# Fitting a minibinder to the loops of an immunity protein

A surface made mostly of loops poses an awkward chemical problem. Its exposed backbone and small polar side chains are comfortable in water, so a binder that covers them must replace the hydrogen bonds it displaces. The site considered here, on an Immunity protein 35 domain-containing protein from Burkholderiaceae, combined such loops with acidic side chains and a hydrophobic stretch of helix.

The target sequence: MVYSQDRQIGGSMDITRDQALQLVREYLDQMDSTESTGGYAVVEGKTIEKQYGWVFVFNSKKYLETGNIIFSLGGNGPIIVERENGRLHQLGSALSLQDSVRQFEEANGFDCQ

The starting design, a helical minibinder of 76 residues: SKLEIALKRLRKLKEEFKKKNPEMAKVVEEVIEIMKKNPLEAFFAINELQKKHPEISLKDFEKVRDVVRKAILSQQ

Predicted complex (target, then binder):
Amino acid sequence: MVYSQDRQIGGSMDITRDQALQLVREYLDQMDSTESTGGYAVVEGKTIEKQYGWVFVFNSKKYLETGNIIFSLGGNGPIIVERENGRLHQLGSALSLQDSVRQFEEANGFDCQ
Amino acid sequence: SKLEIALKRLRKLKEEFKKKNPEMAKVVEEVIEIMKKNPLEAFFAINELQKKHPEISLKDFEKVRDVVRKAILSQQ
Repeated sequence: MVYSQDRQIGGSMDITRDQALQLVREYLDQMDSTESTGGYAVVEGKTIEKQYGWVFVFNSKKYLETGNIIFSLGGNGPIIVERENGRLHQLGSALSLQDSVRQFEEANGFDCQ
Repeated sequence: SKLEIALKRLRKLKEEFKKKNPEMAKVVEEVIEIMKKNPLEAFFAINELQKKHPEISLKDFEKVRDVVRKAILSQQ
């Protein structure tokens, strides 16, 4: 399943990390942002690689540039991109990063691999 | 006052949400009550409310957070 706003990724070849990152950046650029945050960006040092793809963490550009907590996004969940098909999943905010990723993996059968 | 300006903006957002997303309007009402006591406390309360309402978009929470953020920044 592919989000209507995402590029279609077809074929049998896995996408690269850089391609997945570009998909996330395009997704974030399409999200409406507030005047004071300057948009959203991936937190490069927090990306988690999995056998099935990548977990990207993002925050406001202003927070990443300044370190000022007032500009931060509270409670935003990570974005997972599947390696095989480029399918993008924005996870919810109710759980910790680790727990939300585990829940996603269990629900989608990835932890069986 | 700076607080009254922020409260007016929050009340406007609440009214806008009543038609679009009634659950968010209830969230904004809670933020208003906390805002009256302590704007910084209201800022962090939004994070806890976001966890309780995974069905509400980041965009909608950011609209509310930005009003509180601006009020806090204007105190400087």

All structures and binding effects described here, however plausible, were computed rather than measured. A script chose the substitutions, and each variant was built on and compared with the baseline, meaning the best design up to that point.

## Helix 4 and the target's loops

The first variant put histidine in place of Asn47, tyrosine in place of Arg65 and leucine in place of Arg69. The result was a large predicted loss, and the starting design stayed. Binder Arg69 had hydrogen-bonded to target Ser36 and the backbone of Ile70 and Ser72, which a leucine side chain cannot do. That may explain the loss, but the variant could not be placed reliably, and the other substitutions may have contributed.

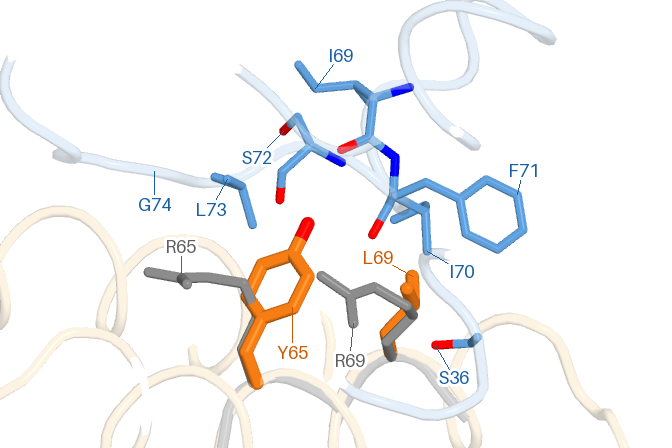
Leucine in place of Arg69 and tyrosine in place of Arg65, overlaid on the earlier pose near target Ser36 and Ile69 to Gly74, with old side chains gray, new ones orange and target residues blue. Dashes in these pictures mark polar contacts in a single prediction; only those that persist from model to model count as bonds in the text.

Glutamate in place of both Arg11 and Asp66 gave a large predicted gain and became the baseline. Binder Asp66 had hydrogen-bonded to target Thr34 and Ser36. Glutamate, longer by a methylene, kept those bonds, settled against Ser36 and reached its backbone too, despite the nearby negative charge of target Glu35. Binder Glu62 also gained a hydrogen bond to target Thr34, and binder Arg65 one to the backbone of target Leu73. Position 11 had no lasting contact, so extra reach at 66 seemed the likelier cause, though this pair did not separate them.

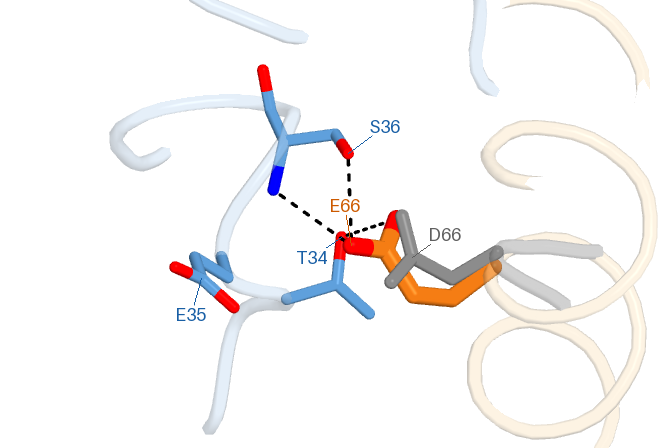
Glutamate in place of Asp66, beside target Thr34, Glu35 and Ser36.

Phenylalanine in place of Glu62, with alanine in place of Arg65, was predicted to be very harmful and was dropped. No dependable binding arrangement emerged. Neither new side chain could supply the hydrogen bonds to target Thr34 and the Leu73 backbone, a plausible reason for the loss.

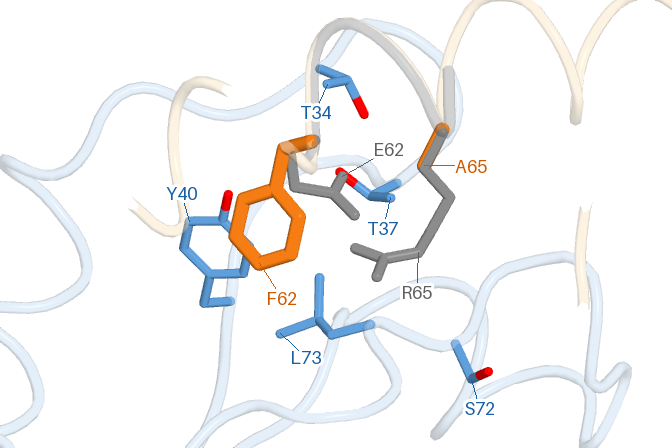
Phenylalanine in place of Glu62 and alanine in place of Arg65, overlaid on the earlier pose near target Thr34, Tyr40 and Leu73.

## The rim and the scaffold behind it

With aspartate in place of Asn38 and arginine in place of Asn47, the design was expected to be a much weaker binder, and the baseline stood. Binder Asn47 had only grazed target Gly74, whereas arginine rested against it, and position 38 had no regular partner either way. These contacts did not explain the loss.

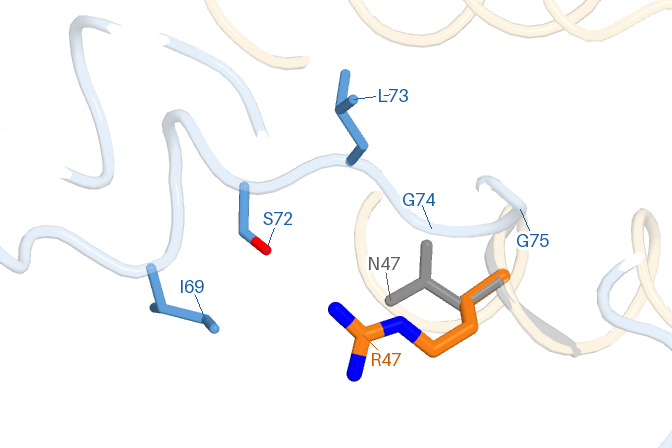
Arginine in place of Asn47, near target Ile69 and Ser72 to Gly75.

Lysine in place of Leu3, serine in place of Asn21 and leucine in place of Ala71 were together predicted to be helpful, and all were carried forward. None of these positions consistently touched the target before or after. An effect on the binder's own fold was possible, but no single substitution could be credited.

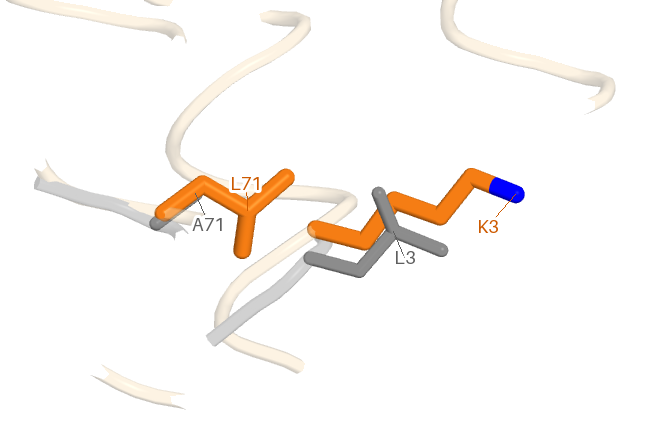
Lysine in place of Leu3 and leucine in place of Ala71, with no target residue near enough to draw.

Valine in place of Lys59 was predicted to be harmless but offered no advantage, so lysine stayed. Its salt bridge to target Asp32 gave way to glancing contact with Met31 and Asp32, while other contacts came and went. The bridge appeared dispensable, perhaps because water competes well for such charges.

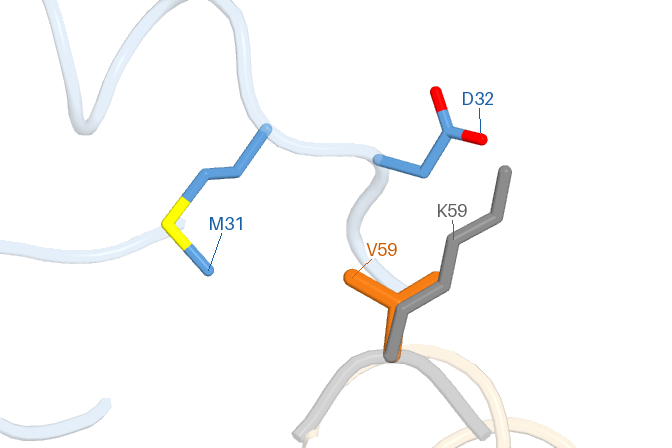
Valine in place of Lys59, beside target Met31 and Asp32.

## Polar side chains on helices 3 and 4

Tyrosine in place of Arg65, combined with threonine in place of Glu66, brought a large predicted loss and was discarded. The variant's position on the target was uncertain. Threonine was probably too short to reproduce glutamate's bonds to target Thr34 and Ser36, and tyrosine may have been a poor stand-in for arginine at the target's Leu73 backbone.

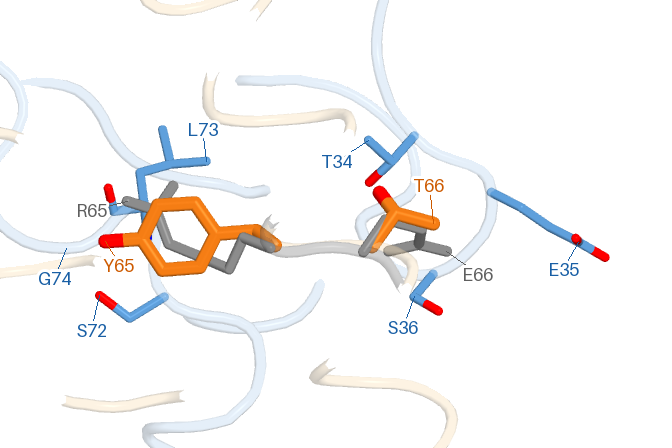
Threonine in place of Glu66 and tyrosine in place of Arg65, overlaid on the earlier pose near target Thr34, Ser36 and Leu73.

Methionine in place of Gln50 was predicted to be very harmful on its own, so glutamine remained. Binder Gln50 had lain against target Ser93 and bonded to it through the binder's backbone. Methionine lay against target Gly74 and Gly75 instead. Binder Leu58 also lost touch with target Leu73 and Asn76, and binder Glu62 lost its bond to target Thr34. Exchanging an amide for a nonpolar group of similar size seemed to disturb the fit well beyond one residue.

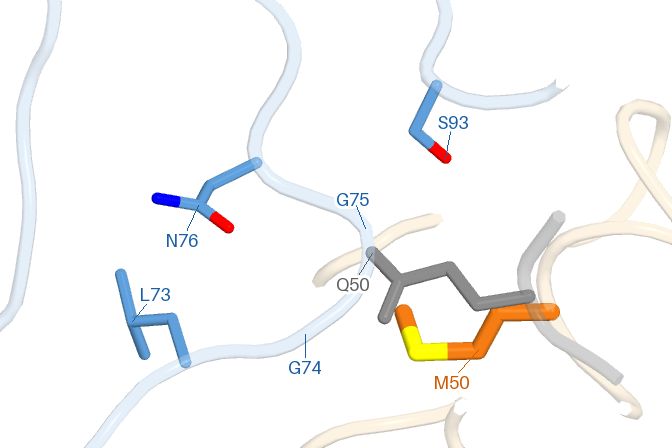
Methionine in place of Gln50, near target Gly74, Gly75, Asn76 and Ser93.

Another variant carried tyrosine in place of Phe43, tryptophan in place of Arg65 and phenylalanine in place of Arg69. It was expected to be a far weaker binder and was set aside. In the baseline, binder Phe43 covered target Ile69 and Ile70, while the arginines bonded to the neighbouring target backbone. Bulky rings may have been unable to serve that backbone, although there was no trustworthy model of the complex to confirm it.

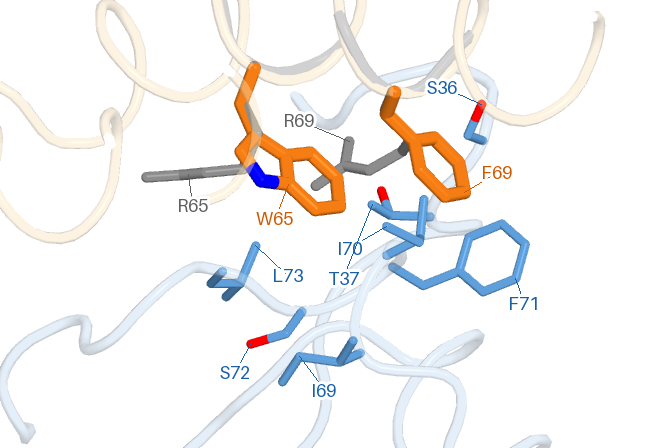
Phenylalanine in place of Arg69 and tryptophan in place of Arg65, overlaid on the earlier pose near target Ser36 and Ile69 to Leu73.

Isoleucine in place of Arg69, with nothing else changed, produced a large predicted loss and was not kept. Arginine had been lying against target Ile70 and Phe71 while hydrogen-bonding to Thr34 and the backbone of Ile70 and Ser72. With isoleucine, the binder found no convincing seat, suggesting that hydrophobic contact alone was insufficient here.

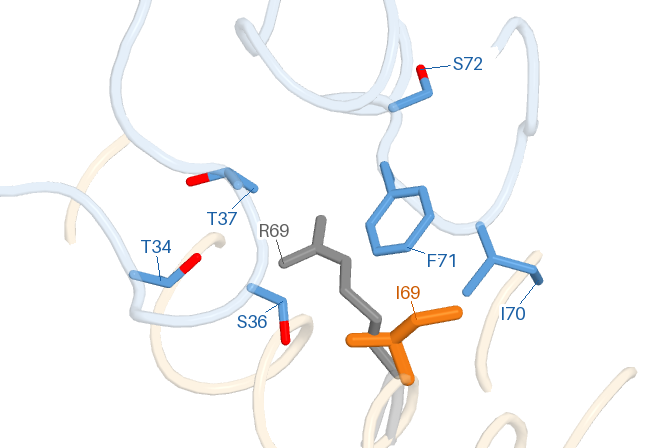
Isoleucine in place of Arg69, overlaid on the earlier pose near target Thr34, Ile70, Phe71 and Ser72.

Serine in place of Lys63 was predicted to be harmful, though less severely, and lysine was retained. Neither residue made a persistent contact with the target, leaving the cause unclear. Serine's lower preference for helices was one possibility.

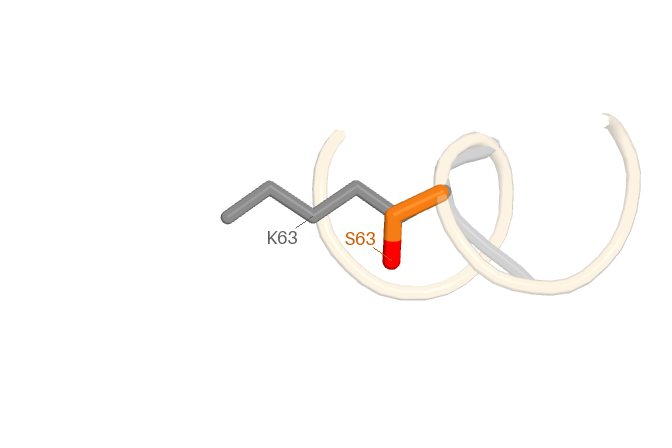
Serine in place of Lys63, with no target residue within drawing range.

Tyrosine in place of Arg69 led to a large predicted loss, leaving the baseline unchanged. The binder was modelled in a different pose, with tyrosine against target Leu23, Glu26 and Tyr27 and bonded to the Leu23 backbone. Like isoleucine, it apparently could not replace arginine's flexible reach and multiple hydrogen-bond donors at the original site.

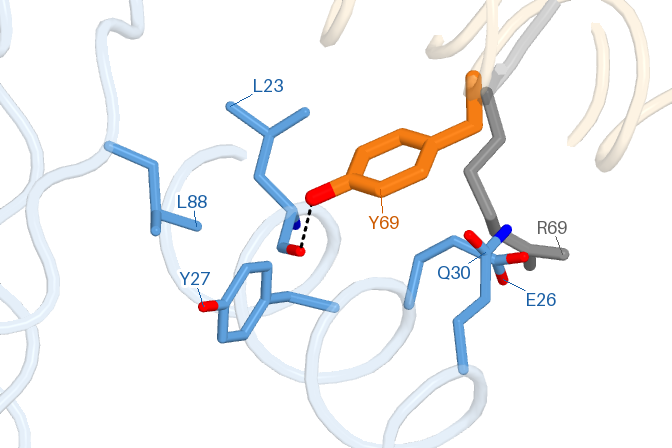
Tyrosine in place of Arg69, with the old binder overlaid on the new pose near target Leu23, Glu26 and Tyr27.

## Helix 2 and the end of helix 3

Valine in place of Ile34 was predicted to be helpful and joined the baseline. This trimmed one carbon from a side chain on binder helix 2 that had no sustained target contact in either form. The interface offered no explanation, though the helices may have fitted together differently.

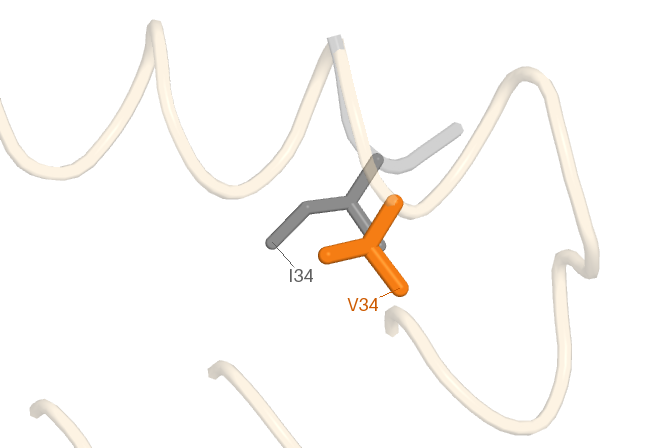
Valine in place of Ile34, with no target residue close enough to show.

Serine in place of both Gln50 and Pro54 was expected to make a much weaker binder and was rejected. In this baseline, binder Gln50 touched target Gly75 and bonded to its backbone, besides making its own backbone bond to target Ser93. Binder Pro54 only brushed target Gly92 and Ser93. The variant had no well-defined placement, which could reflect lost reach at 50, lost loop rigidity at 54, or both.

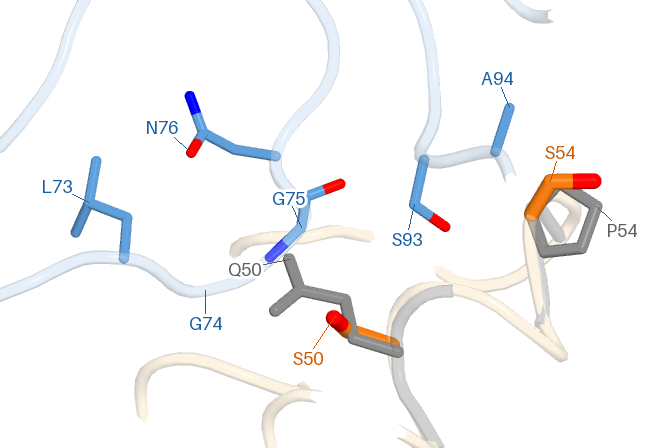
Serine in place of Gln50 and Pro54, overlaid on the earlier pose near target Gly75, Ser93 and Ala94.

Phenylalanine in place of Lys51, leucine in place of Pro54 and phenylalanine in place of Ile72 added up to a large predicted loss, and none was adopted. Binder Phe51 kept lysine's contact with target Leu95 and added Gly75 and Ala94. Binder Leu54 met target Ser93, and binder Phe72 stayed on target Ile70. Although binder Phe44 lost contact with target Ile69, the contacts did not readily account for so large an effect.

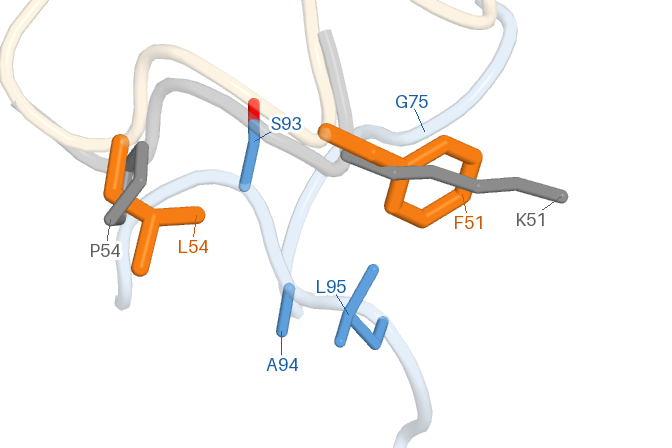
Phenylalanine in place of Lys51 and leucine in place of Pro54, near target Gly75 and Ser93 to Leu95.

## Around target Thr34

Phenylalanine in place of Leu58, with leucine in place of Glu62, was predicted to be very harmful and went no further. The new ring touched target Met31 but gave up leucine's contact with target Phe58. Binder Leu62 sat against target Ser33 and Thr34 without glutamate's hydrogen bond, and helix 3 lost interactions with target Ile69, Ser93 and Leu95. Either substitution could have unsettled the fit.

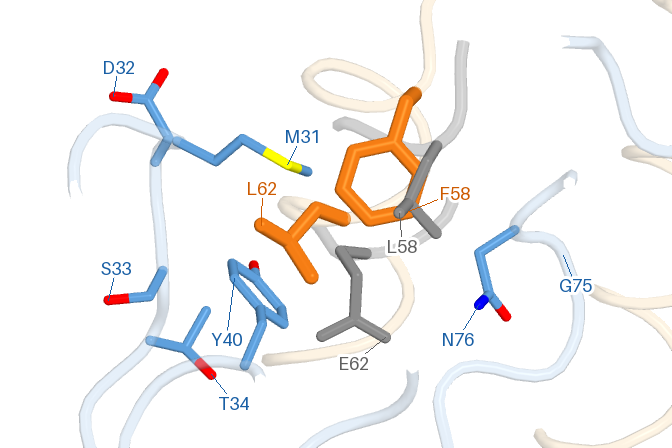
Phenylalanine in place of Leu58 and leucine in place of Glu62, near target Met31, Ser33, Thr34 and Asn76.

Lysine in place of Glu62 caused a large predicted loss, so glutamate stayed. The carboxylate had hydrogen-bonded to target Thr34, with the side chain also touching target Leu73. Lysine reversed the charge and could not accept a hydrogen bond, which may be why no reliable complex was found.

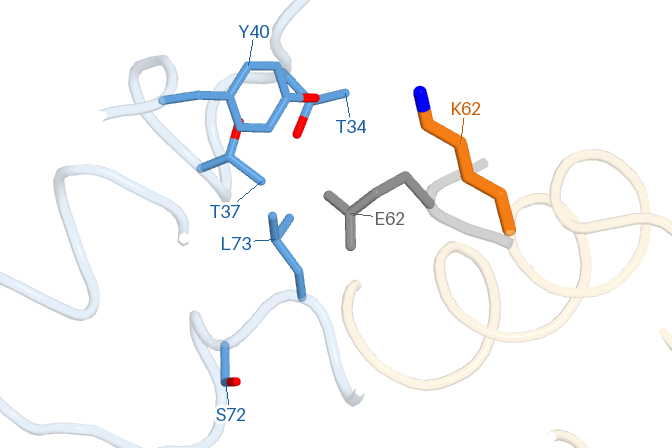
Lysine in place of Glu62, overlaid on the earlier pose near target Thr34, Tyr40 and Leu73.

Aspartate in place of Glu66 restored the starting residue. This variant was expected to be a much weaker binder, and glutamate was kept. Aspartate still hydrogen-bonded to target Thr34 and Ser36 but lost the snug contact with Ser36 and the bond to its backbone. Elsewhere, binder Pro54 gained contact with target Ala94, and binder Lys51 left target Leu95. With charge unchanged, this lone substitution pointed to side-chain length as the important difference.

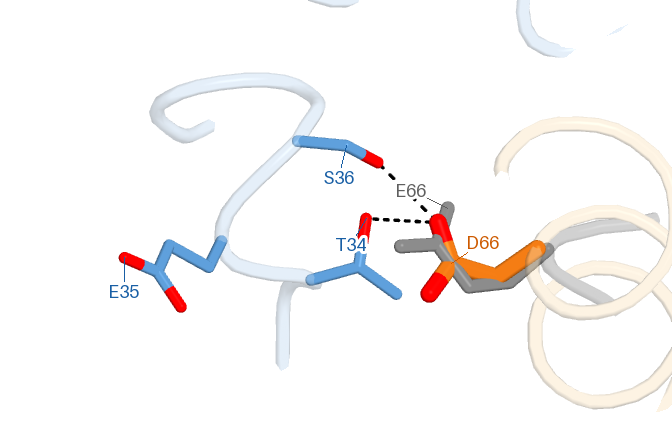
Aspartate in place of Glu66, beside target Thr34, Glu35 and Ser36.

## The whole interface

The best design carried lysine in place of Leu3, glutamate in place of Arg11, serine in place of Asn21, valine in place of Ile34, glutamate in place of Asp66 and leucine in place of Ala71. It represented a large predicted gain over the start, and its interface was modelled with confidence.

Its sequence: SKKEIALKRLEKLKEEFKKKSPEMAKVVEEVIEVMKKNPLEAFFAINELQKKHPEISLKDFEKVREVVRKLILSQQ

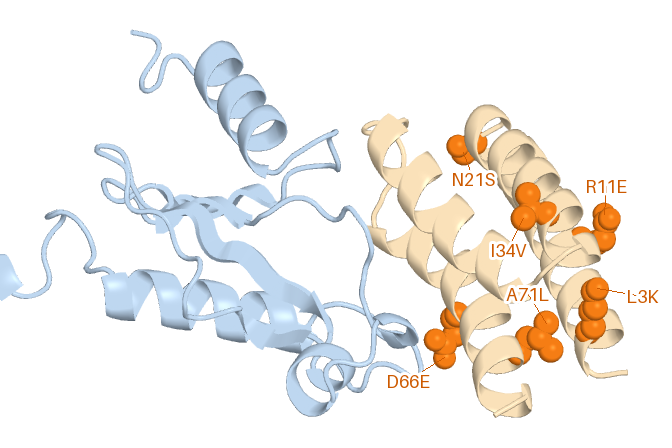
The final complex, with the target pale blue, the binder pale orange and side chains that differ from the start as orange spheres.

Against this target, the predictions favored long polar side chains on binder helix 4. Arginine at 69 served both the target's backbone and its hydrophobic Ile70 and Phe71, glutamate at 66 reached the backbone of target Ser36, and glutamate at 62 bonded to target Thr34. On helix 3, they favored glutamine at 50, beside target Gly75 and Ser93. Binder Arg65 and Leu58 also looked worth keeping, though neither was changed alone.

Around this network, binder Phe43, Phe44, Ile72 and Leu73 supplied hydrophobic cover for the target's Ile69 to Phe71 patch, while the salt bridge from binder Lys59 appeared optional. The predictions argued against shortening position 66, reversing the charge at 62, or trading the central hydrogen-bonding side chains for aliphatic or aromatic ones.